# Mutations in an antibody Fv designed against a core-binding domain

The target is the core-binding (CB) domain-containing protein from Actinocatenispora sera, of which the sequence shown may be a single domain. The site is largely helical, mixes charged and aromatic side chains, and includes a short loop.

Target sequence: MFRDYAEQWMRGQTFDESTRESVEYRVRKHLYPMLGDRPLSKINPGLIRDWDRSLYDVLSASTRSVVFAHLRAILGAAVDDEKIVKNPCTARSVRQPRH

Starting Fv: VH: DVQLQESGPSLVKPSQTLSLTCSVTGDSISRGWWSWIRKFPGNRLEYMGYVYSSGSALYNPSLKSRISITRDTSKNQYYLDLNSVTTEDTATYYCANSDLDYWGQGTLVTVSA VL: DIVLTQSPATLSVTPGNSVSLSCRASQSVDATLHWYQQKSHESPRLLIKYISERESGIPSRFRGRGRGTRFRLSINSVETEDFGMYFCQQDLEFPPTFGGGTKLEIK

Modelled complex:
């Protein structure tokens, strides 16, 4: 499940305390409601577009960019760990939030 | 419907540990996160922290050295321990769910010699 | 921490009149600004989430508006059941924070 991998990923980072608190809060608050119970292999570009749309009216573009960067980093690490083949955040149809 | 209920002592002496229990019905604490909030005399609310379903917790920096929030999924309960209390910790303590839309009734804890 | 400043601290009103409560944030909270009511001897009750979205069962006389750093809660034709404390709350950044409250009381 995405949430299990993301929790492990956050524990393995060398964040300072305030950065860790901010990252953990954003990941749990903004990634887990839609993505947390999905298998990593089922997080496809379509789901990421749906997830991004769900935040459009809640968060500014600046905040959405930060939260997107967390998702991209976690899924990039999943590629490095051979849990998935390709990072779905890099798909052409996935628009990165702009400021 | 989710219901939360605080329990614990209403009087604690300075320097002791304030310990409270939140009993949850209508939902499982094995999902999401579960919060403690307190309201001081004079109506100031302070978010104290949460325990996530994994057992990890996140604390308000103002309390970090003194606070512990834990859970027992088999009892569907989670707990607050606040160490080294002073009279300034006198407050009504609430437990609440992650969206803060379900709250317990609150329990007044007085810290007095 | 994001500081929320509510004004006025106390608002006296005759039932039937309308009021507006102010909440100002020390920085933008995007749309993650919520309003709570707390009556005597009760726990806080969520009224409005995400600036303007009323919770189920909340009367239409309660309306929220605002953006960025400045927010208002309006109560049209105040009823006697509306007296109590009102708090704004943000959850954009950890820790979530609450405003100092506005006490709505009978004139």
């Amino acid at each position: 499940m995405f949430r299990d991998y993301a929790e492990q990923w956050m524990r393995g980072q060398t964040f300072d305390e305030s950065t860790r608190e901010s990252v953990e809060y954003r990941v749990r608050k903004h990634l887990y409601p839609m993505l947390g119970d999905r298998p990593l292999s089922k997080i496809n570009p379509g789901l990421i577009r749906d997830w991004d749309r769900s935040l459009y009216d809640v968060l500014s573009a600046s905040t959405r960019s930060v939260v997107f960067a967390h998702l991209r980093a976690i899924l990039g690490a999943a590629v490095d760990d051979e849990k998935i083949v390709k990072n779905p955040c890099t798909a052409r149809s996935v628009r990165q939030p702009r400021h | 419907d989710v219901q939360l209920q605080e329990s614990g002592p209403s009087l604690v002496k300075p320097s002791q540990t304030l310990s409270l229990t939140c009993s949850v019905t209508g939902d499982s604490i094995s999902r999401g996160w579960w919060s403690w909030i307190r309201k001081f005399p004079g109506n100031r609310l302070e978010y104290m922290g949460y325990v996530y379903s994994s057992g990890s917790a996140l604390y308000n920096p103002s309390l970090k050295s003194r606070i512990s929030i834990t859970r027992d999924t088999s009892k569907n309960q989670y707990y607050l321990d606040l160490n080294s209390v002073t009279t300034e910790d006198t407050a009504t303590y609430y437990c609440a769910n992650s969206d803060l839309d379900y709250w317990g009734q609150g329990t007044l804890v007085t810290v007095s010699a | 921490d994001i500081v929320l400043t509510q004004s006025p601290a106390t608002l006296s009103v005759t039932p039937g009149n309308s009021v507006s409560l102010s909440c100002r944030a020390s920085q933008s909270v995007d749309a993650t600004l919520h309003w709570y009511q707390q009556k005597s001897h009760e726990s806080p009750r969520l009224l409005i989430k995400y600036i303007s979205e009323r919770e189920s069962g909340i009367p239409s006389r309660f309306r929220g508006r605002g953006r960025g750093t400045r927010f208002r809660l309006s109560i049209n034709s105040v009823e006697t059941e509306d007296f109590g404390m009102y708090f704004c709350q943000q959850d954009l950044e950890f820790p979530p924070t609450f405003g100092g409250g506005t006490k709505l009381e009978i004139k």

Binder residues carry the prefix H: (heavy chain) or L: (light chain), and target residues have none. Numbering is sequential along each chain and follows no antibody scheme. Initially, the heavy chain mainly faces the helical surface around Y25, R28 and K29, while CDR-L1 meets V58, L59, S60 and T63.

Each candidate is made from and compared with the reference, the best design so far. All structures and binding effects are computed estimates that only experiments could confirm.

## 1. Candidate at H:52 and L:94

Y to R at position H:52, together with F to S at L:94, gives a large predicted loss. In the reference, H:Y52 hydrogen-bonds to R3 and lies against E7, R28 and Y32, while L:F94 rests on Y25. The candidate cannot be placed reliably. Positive charge near the target's arginines and the loss of an aromatic contact could each contribute.

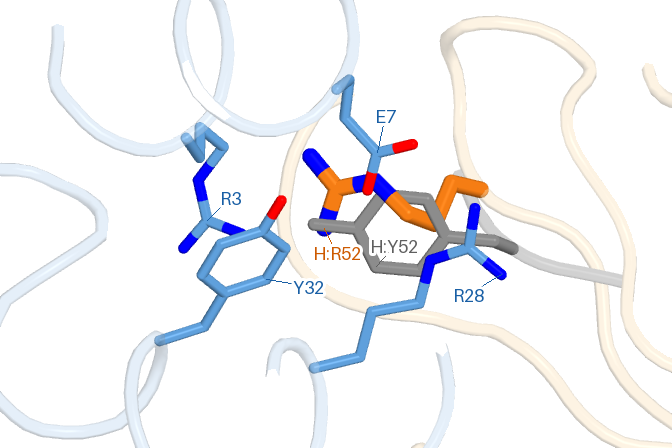
Y to R at H:52 near R3, E7, R28 and Y32, with the old side chain gray, the new one orange and target residues blue. The close-ups each come from a single predicted structure, whose polar contacts are dashed; the text goes by what most predictions agree on, which may be fewer bonds.

## 2. Candidate at L:30

D to N at position L:30 is expected to reduce affinity. This CDR-L1 aspartate sits against L59 and S60, hydrogen-bonding to the S60 backbone and to S60 and T63. No dependable binding mode emerges with asparagine. Since the two are similar in size, the charged carboxylate probably matters where this target loop enters a helix.

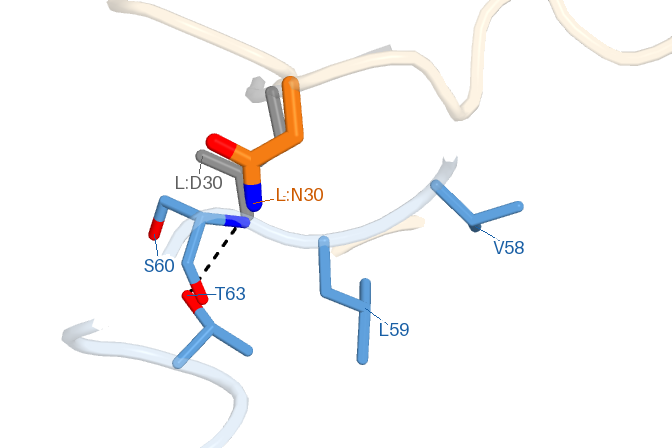
D to N at L:30, with V58, L59, S60 and T63.

## 3. Candidate at H:58, L:31 and L:92

L to A at position H:58, A to N at L:31 and L to D at L:92 together rank far lower. Originally, H:L58 contacts E21, L:A31 makes a backbone hydrogen bond with V58, and L:L92 grazes Y25, L59 and T63. Removing two leucines may cost nonpolar contact, but the modelled complex is too uncertain to single out a cause.

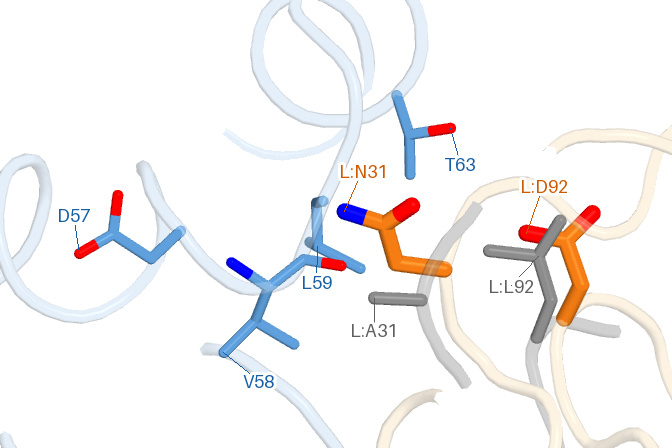
A to N at L:31 and L to D at L:92, with D57, V58, L59 and T63.

## 4. Candidate at H:57

A to Y at position H:57 leaves the ranking essentially unchanged. The CDR-H2 alanine has no persistent target contact, and tyrosine only brushes E24 and R28. H:L58 gains contact with Y25 while H:S56 loses its hydrogen bond to R28, changes that may offset each other. The mutation is not kept.

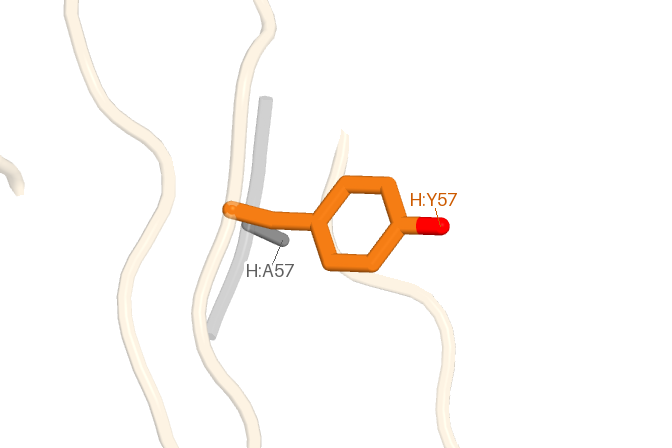
A to Y at H:57, with no target residue close enough to be drawn.

## 5. Candidate at L:30

A large predicted loss follows D to W at position L:30. The modelled complex is unreliable, but a bulky indole seems poorly suited to replace the hydrogen bonds that aspartate makes with S60 and T63.

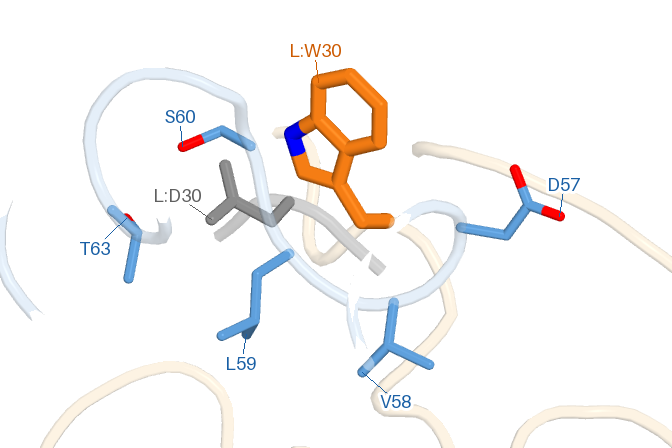
D to W at L:30, with D57, V58, L59, S60 and T63.

## 6. Candidate at L:96

P to F at position L:96 ranks about level with the reference. Phenylalanine turns a marginal CDR-L3 contact with Y25 into a firmer one. However, L:D91 no longer lies against K29, and H:R31 approaches the like-charged R3. These shifts may cancel the benefit, and proline stays.

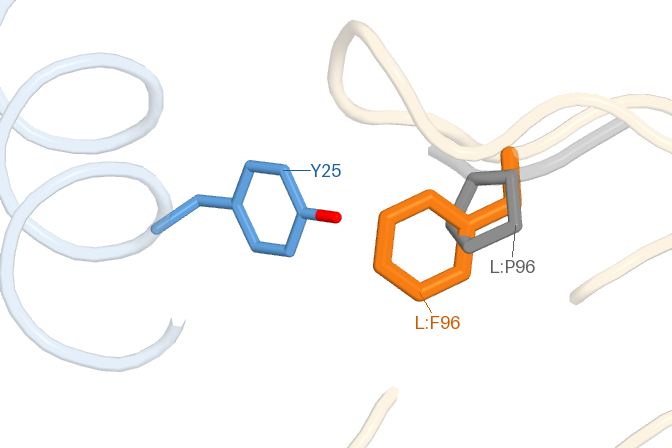
P to F at L:96, beside Y25.

## 7. Candidate at H:56, L:31 and L:32

S to Q at position H:56, A to L at L:31 and T to W at L:32 are together expected to reduce affinity sharply. In the reference, H:S56 hydrogen-bonds to R28, L:A31 lies against V58, and L:T32 skims V58 and L59. All three replacements are larger, so crowding is plausible, although no trustworthy arrangement is available to show it.

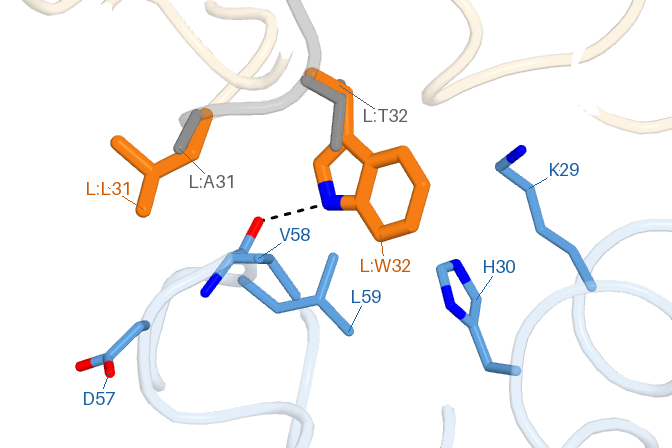
T to W at L:32 and A to L at L:31, with K29, H30, D57, V58 and L59.

## 8. Candidate at H:57, H:58 and L:31

A to Y at position H:57, L to Q at H:58 and A to N at L:31 give a predicted gain, and this candidate becomes the reference. Where leucine only rested on E21, H:Q58 hydrogen-bonds to its backbone and lies against Y25. L:N31 retains alanine's contacts with V58 and adds a hydrogen bond to the D57 backbone. H:Y57 remains peripheral.

Nearby, H:S56 gains a hydrogen bond to E7 and L:F94 reaches E21, while H:Y52 trades its R3 hydrogen bond and its contacts with E7 and R28 for packing against R3. Amides that reach the target backbone are a plausible source of the gain, since H:Y57 alone is neutral. Neither amide is tested alone, however, and L:N31 also occurs in the much lower-ranked candidate 3.

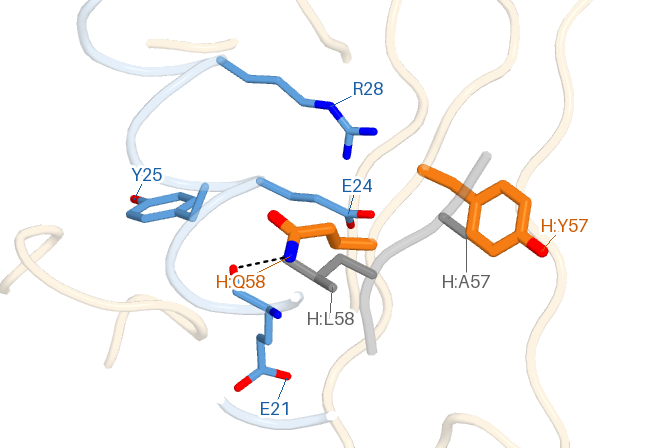
L to Q at H:58 and A to Y at H:57, with E21, E24, Y25 and R28.

## 9. Candidate at H:50 and H:57

Y to I at position H:50 combined with Y to L at H:57 ranks far lower. H:Y50 both lies against R28 and hydrogen-bonds to it, whereas isoleucine makes no lasting contact. H:L57 only grazes R28. H:W33 also shifts from Y25 toward Y32 and P33, and H:Y52 from R3 and Y32 to R28. Losing the H:50 tyrosine may unsettle this surface, though the pair does not isolate that effect.

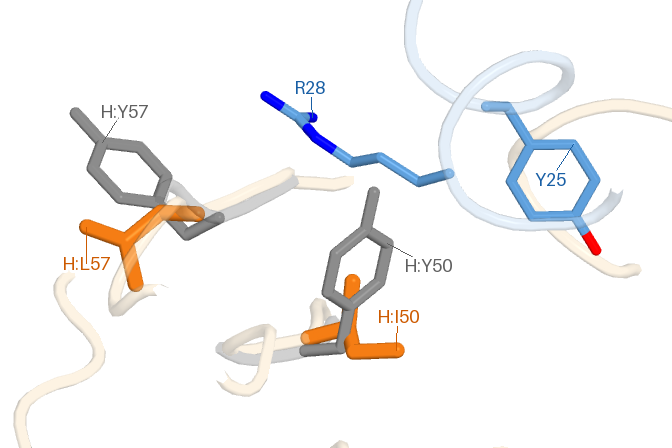
Y to I at H:50 and Y to L at H:57, with Y25 and R28.

## 10. Candidate at H:50

Y to W at position H:50 produces a large predicted loss. Tryptophan still lies against R28, but the hydrogen bond disappears. An aromatic face alone thus appears insufficient, and the position probably needs tyrosine's particular shape and hydroxyl.

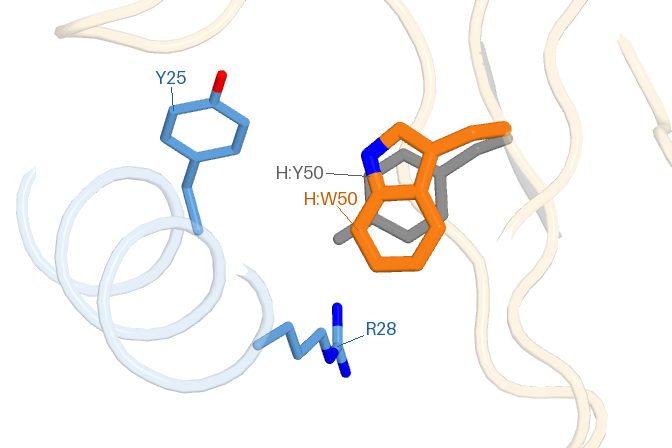
Y to W at H:50, with Y25 and R28.

## 11. Candidate at L:53 and L:96

E to K at position L:53 with P to I at L:96 is expected to enhance affinity, and both are carried forward. The CDR-L2 glutamate has no stable contact, while lysine comes just within reach of D57. Isoleucine, like proline, only brushes Y25, and L:T32 now settles against V58. Charge complementarity with D57 may help, but these faint contacts do not establish which mutation is responsible.

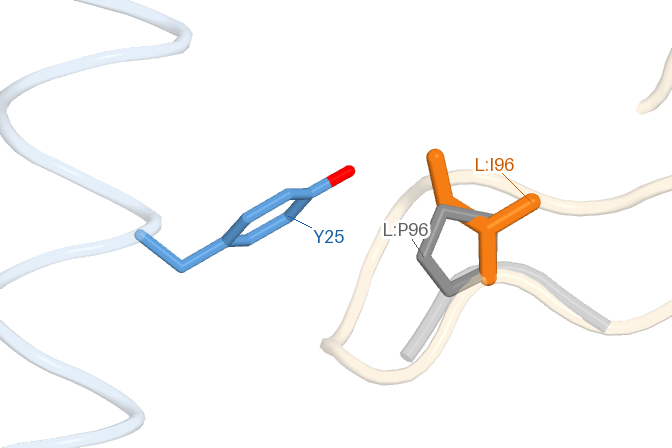
P to I at L:96, beside Y25.

## 12. Candidate at H:54

S to T at position H:54 makes no appreciable difference to the ranking. A glancing contact with E7 becomes an equally light one with R3. The added methyl group seems to have little to do at this edge of CDR-H2, and serine is retained.

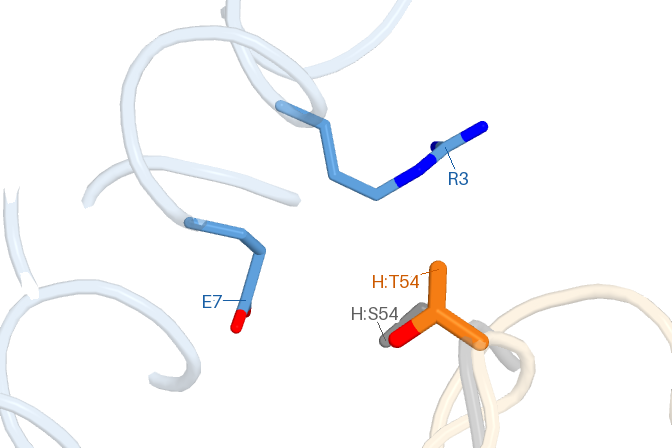
S to T at H:54, with R3 and E7.

## 13. Candidate at H:99

Predicted affinity is about the same after D to S at position H:99. The CDR-H3 aspartate only just reaches K29, and serine has no regular contact. This acid probably adds little, perhaps because L:D91 already pairs with K29. The reference stands.

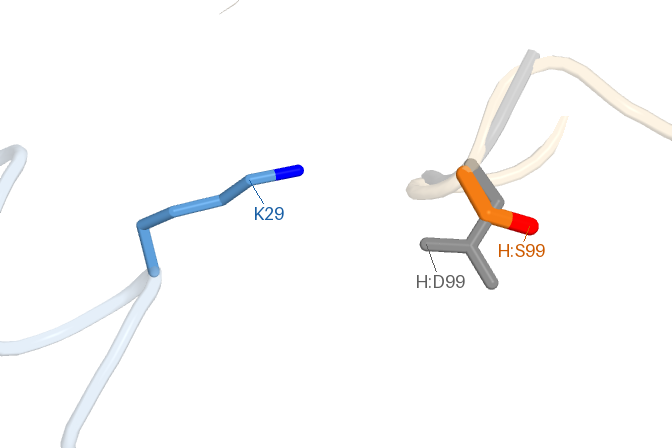
D to S at H:99, near K29.

## 14. Candidate at L:92

L to R at position L:92 ranks lower. Arginine gains a hydrogen bond to T63 but gives up leucine's light contacts with Y25 and L59. A nonpolar side chain may suit the space between these hydrophobic residues better, even when it touches them only loosely.

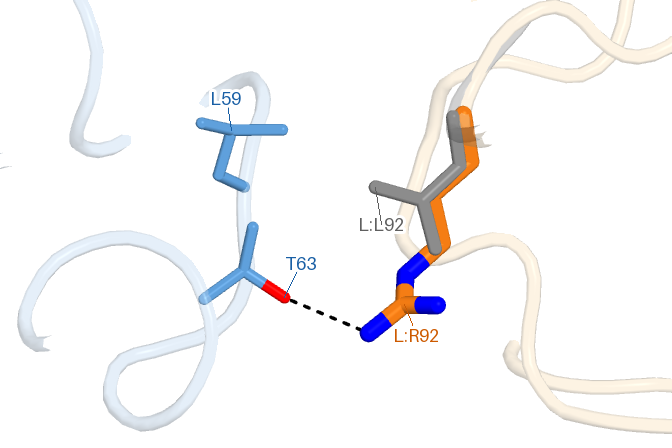
L to R at L:92, with L59 and T63.

## 15. Candidate at H:52

Y to M at position H:52 brings a predicted gain and becomes the reference. In the preceding reference model, tyrosine hydrogen-bonds to R3 and lies against R3 and Y32. Methionine releases R3 and nestles against R28 and Y32. A flexible, uncharged chain may fit better between the arginine's aliphatic stem and the aromatic ring, making the hydrogen bond dispensable.

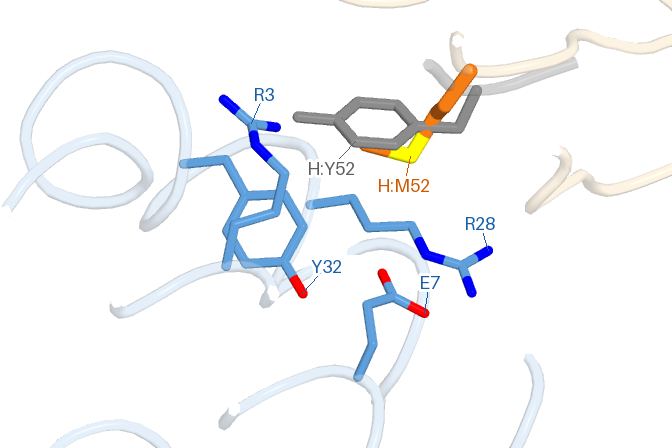
Y to M at H:52, with R3, E7, R28 and Y32.

## 16. Candidate at H:50 and L:30

Y to H at position H:50 and D to E at L:30 are together expected to reduce affinity greatly. Histidine loses tyrosine's hold on R28. Glutamate preserves the hydrogen bonds to S60 and T63 but no longer contacts L59, while L:N31 loses its backbone bond with V58 and L:T32 leaves V58. The H:50 change fits earlier losses there, although the longer acid may also displace CDR-L1.

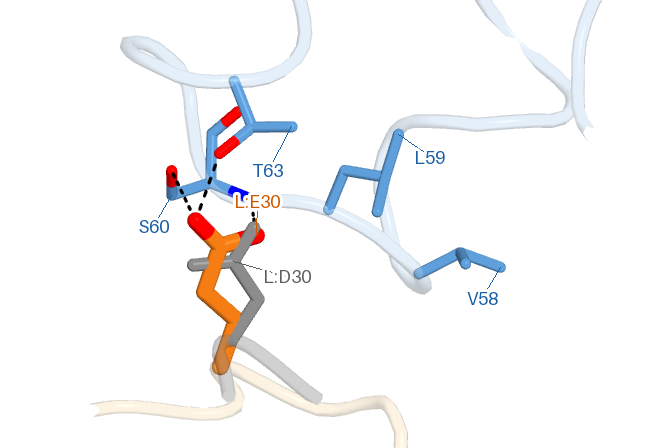
D to E at L:30, with V58, L59, S60 and T63.

## 17. Candidate at H:56 and L:92

S to D at position H:56 with L to T at L:92 gives a predicted loss. Serine's hydrogen bond to E7 gives way to a close, probably repulsive, pairing of two acids. Threonine still grazes Y25 but misses L59 and T63. L:D30 also loses contact with L59, and L:N31 its hydrogen bonds to the D57 and V58 backbone. Either mutation could contribute.

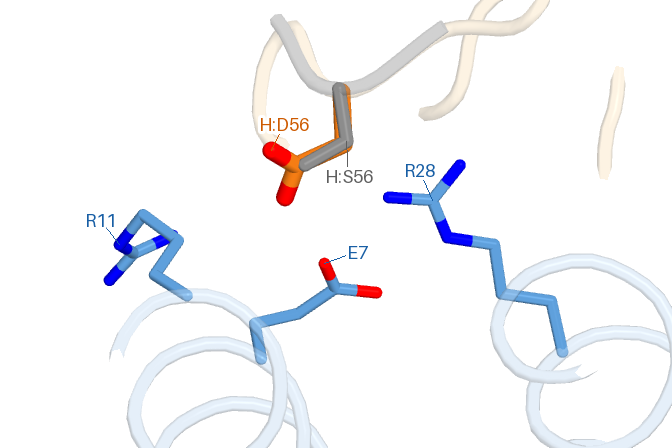
S to D at H:56, with E7, R11 and R28.

## 18. Candidate at L:30

D to Y at position L:30 ranks lower. Tyrosine lies against S60 and S62 but makes none of aspartate's hydrogen bonds. L:N31 slides along the target, exchanging its contacts with D57 and V58 for packing against L59 and new hydrogen bonds to the V58 and S60 backbone. These apparently fail to compensate, again suggesting that a short carboxylate fits best.

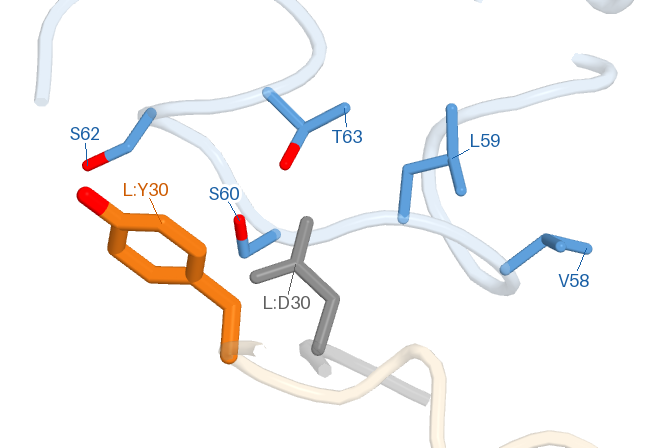
D to Y at L:30, with V58, L59, S60, S62 and T63.

## The resulting design and the target's preferences

Candidate 15 is the best overall, ranking far higher than the start with a confidently predicted interface. It carries H:M52, H:Y57, H:Q58, L:N31, L:K53 and L:I96.

Final Fv: VH: DVQLQESGPSLVKPSQTLSLTCSVTGDSISRGWWSWIRKFPGNRLEYMGYVMSSGSYQYNPSLKSRISITRDTSKNQYYLDLNSVTTEDTATYYCANSDLDYWGQGTLVTVSA VL: DIVLTQSPATLSVTPGNSVSLSCRASQSVDNTLHWYQQKSHESPRLLIKYISKRESGIPSRFRGRGRGTRFRLSINSVETEDFGMYFCQQDLEFPITFGGGTKLEIK

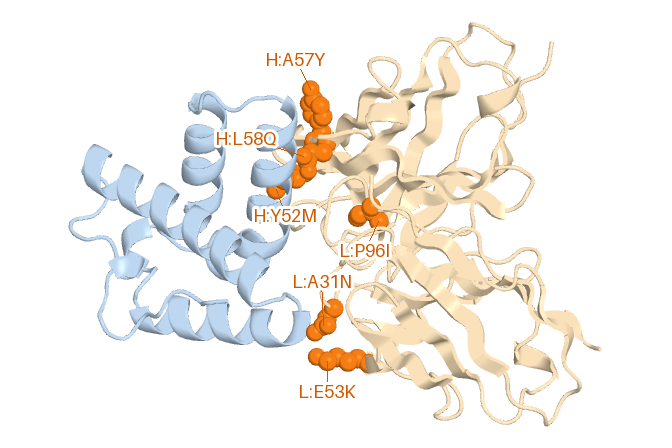
The final complex, with the target pale blue, the binder pale orange and side chains that differ from the start as orange spheres.

On the helical surface, the predictions favor tyrosine at H:50 to contact and hydrogen-bond to R28, and flexible, nonpolar methionine at H:52 against R28 and Y32. H:W33 and L:F94 provide aromatic cover around Y25, and L:D91 forms a salt bridge with K29, although these roles rest on modelled contacts and not on isolated mutations. At the loop, aspartate is preferred at L:30 to engage S60 and T63, with leucine beside it at L:92.

Amides at H:58 and L:31 that reach the E21 and D57 backbone are favored as part of a combination, as is lysine at L:53 near D57. H:54, H:57, H:99 and L:96 appear more tolerant. The predictions argue against replacing H:Y50 or L:D30 and against arginine at L:92. More tentatively, they disfavor arginine at H:52, an acid at H:56 facing E7, and bulky side chains at L:31 and L:32.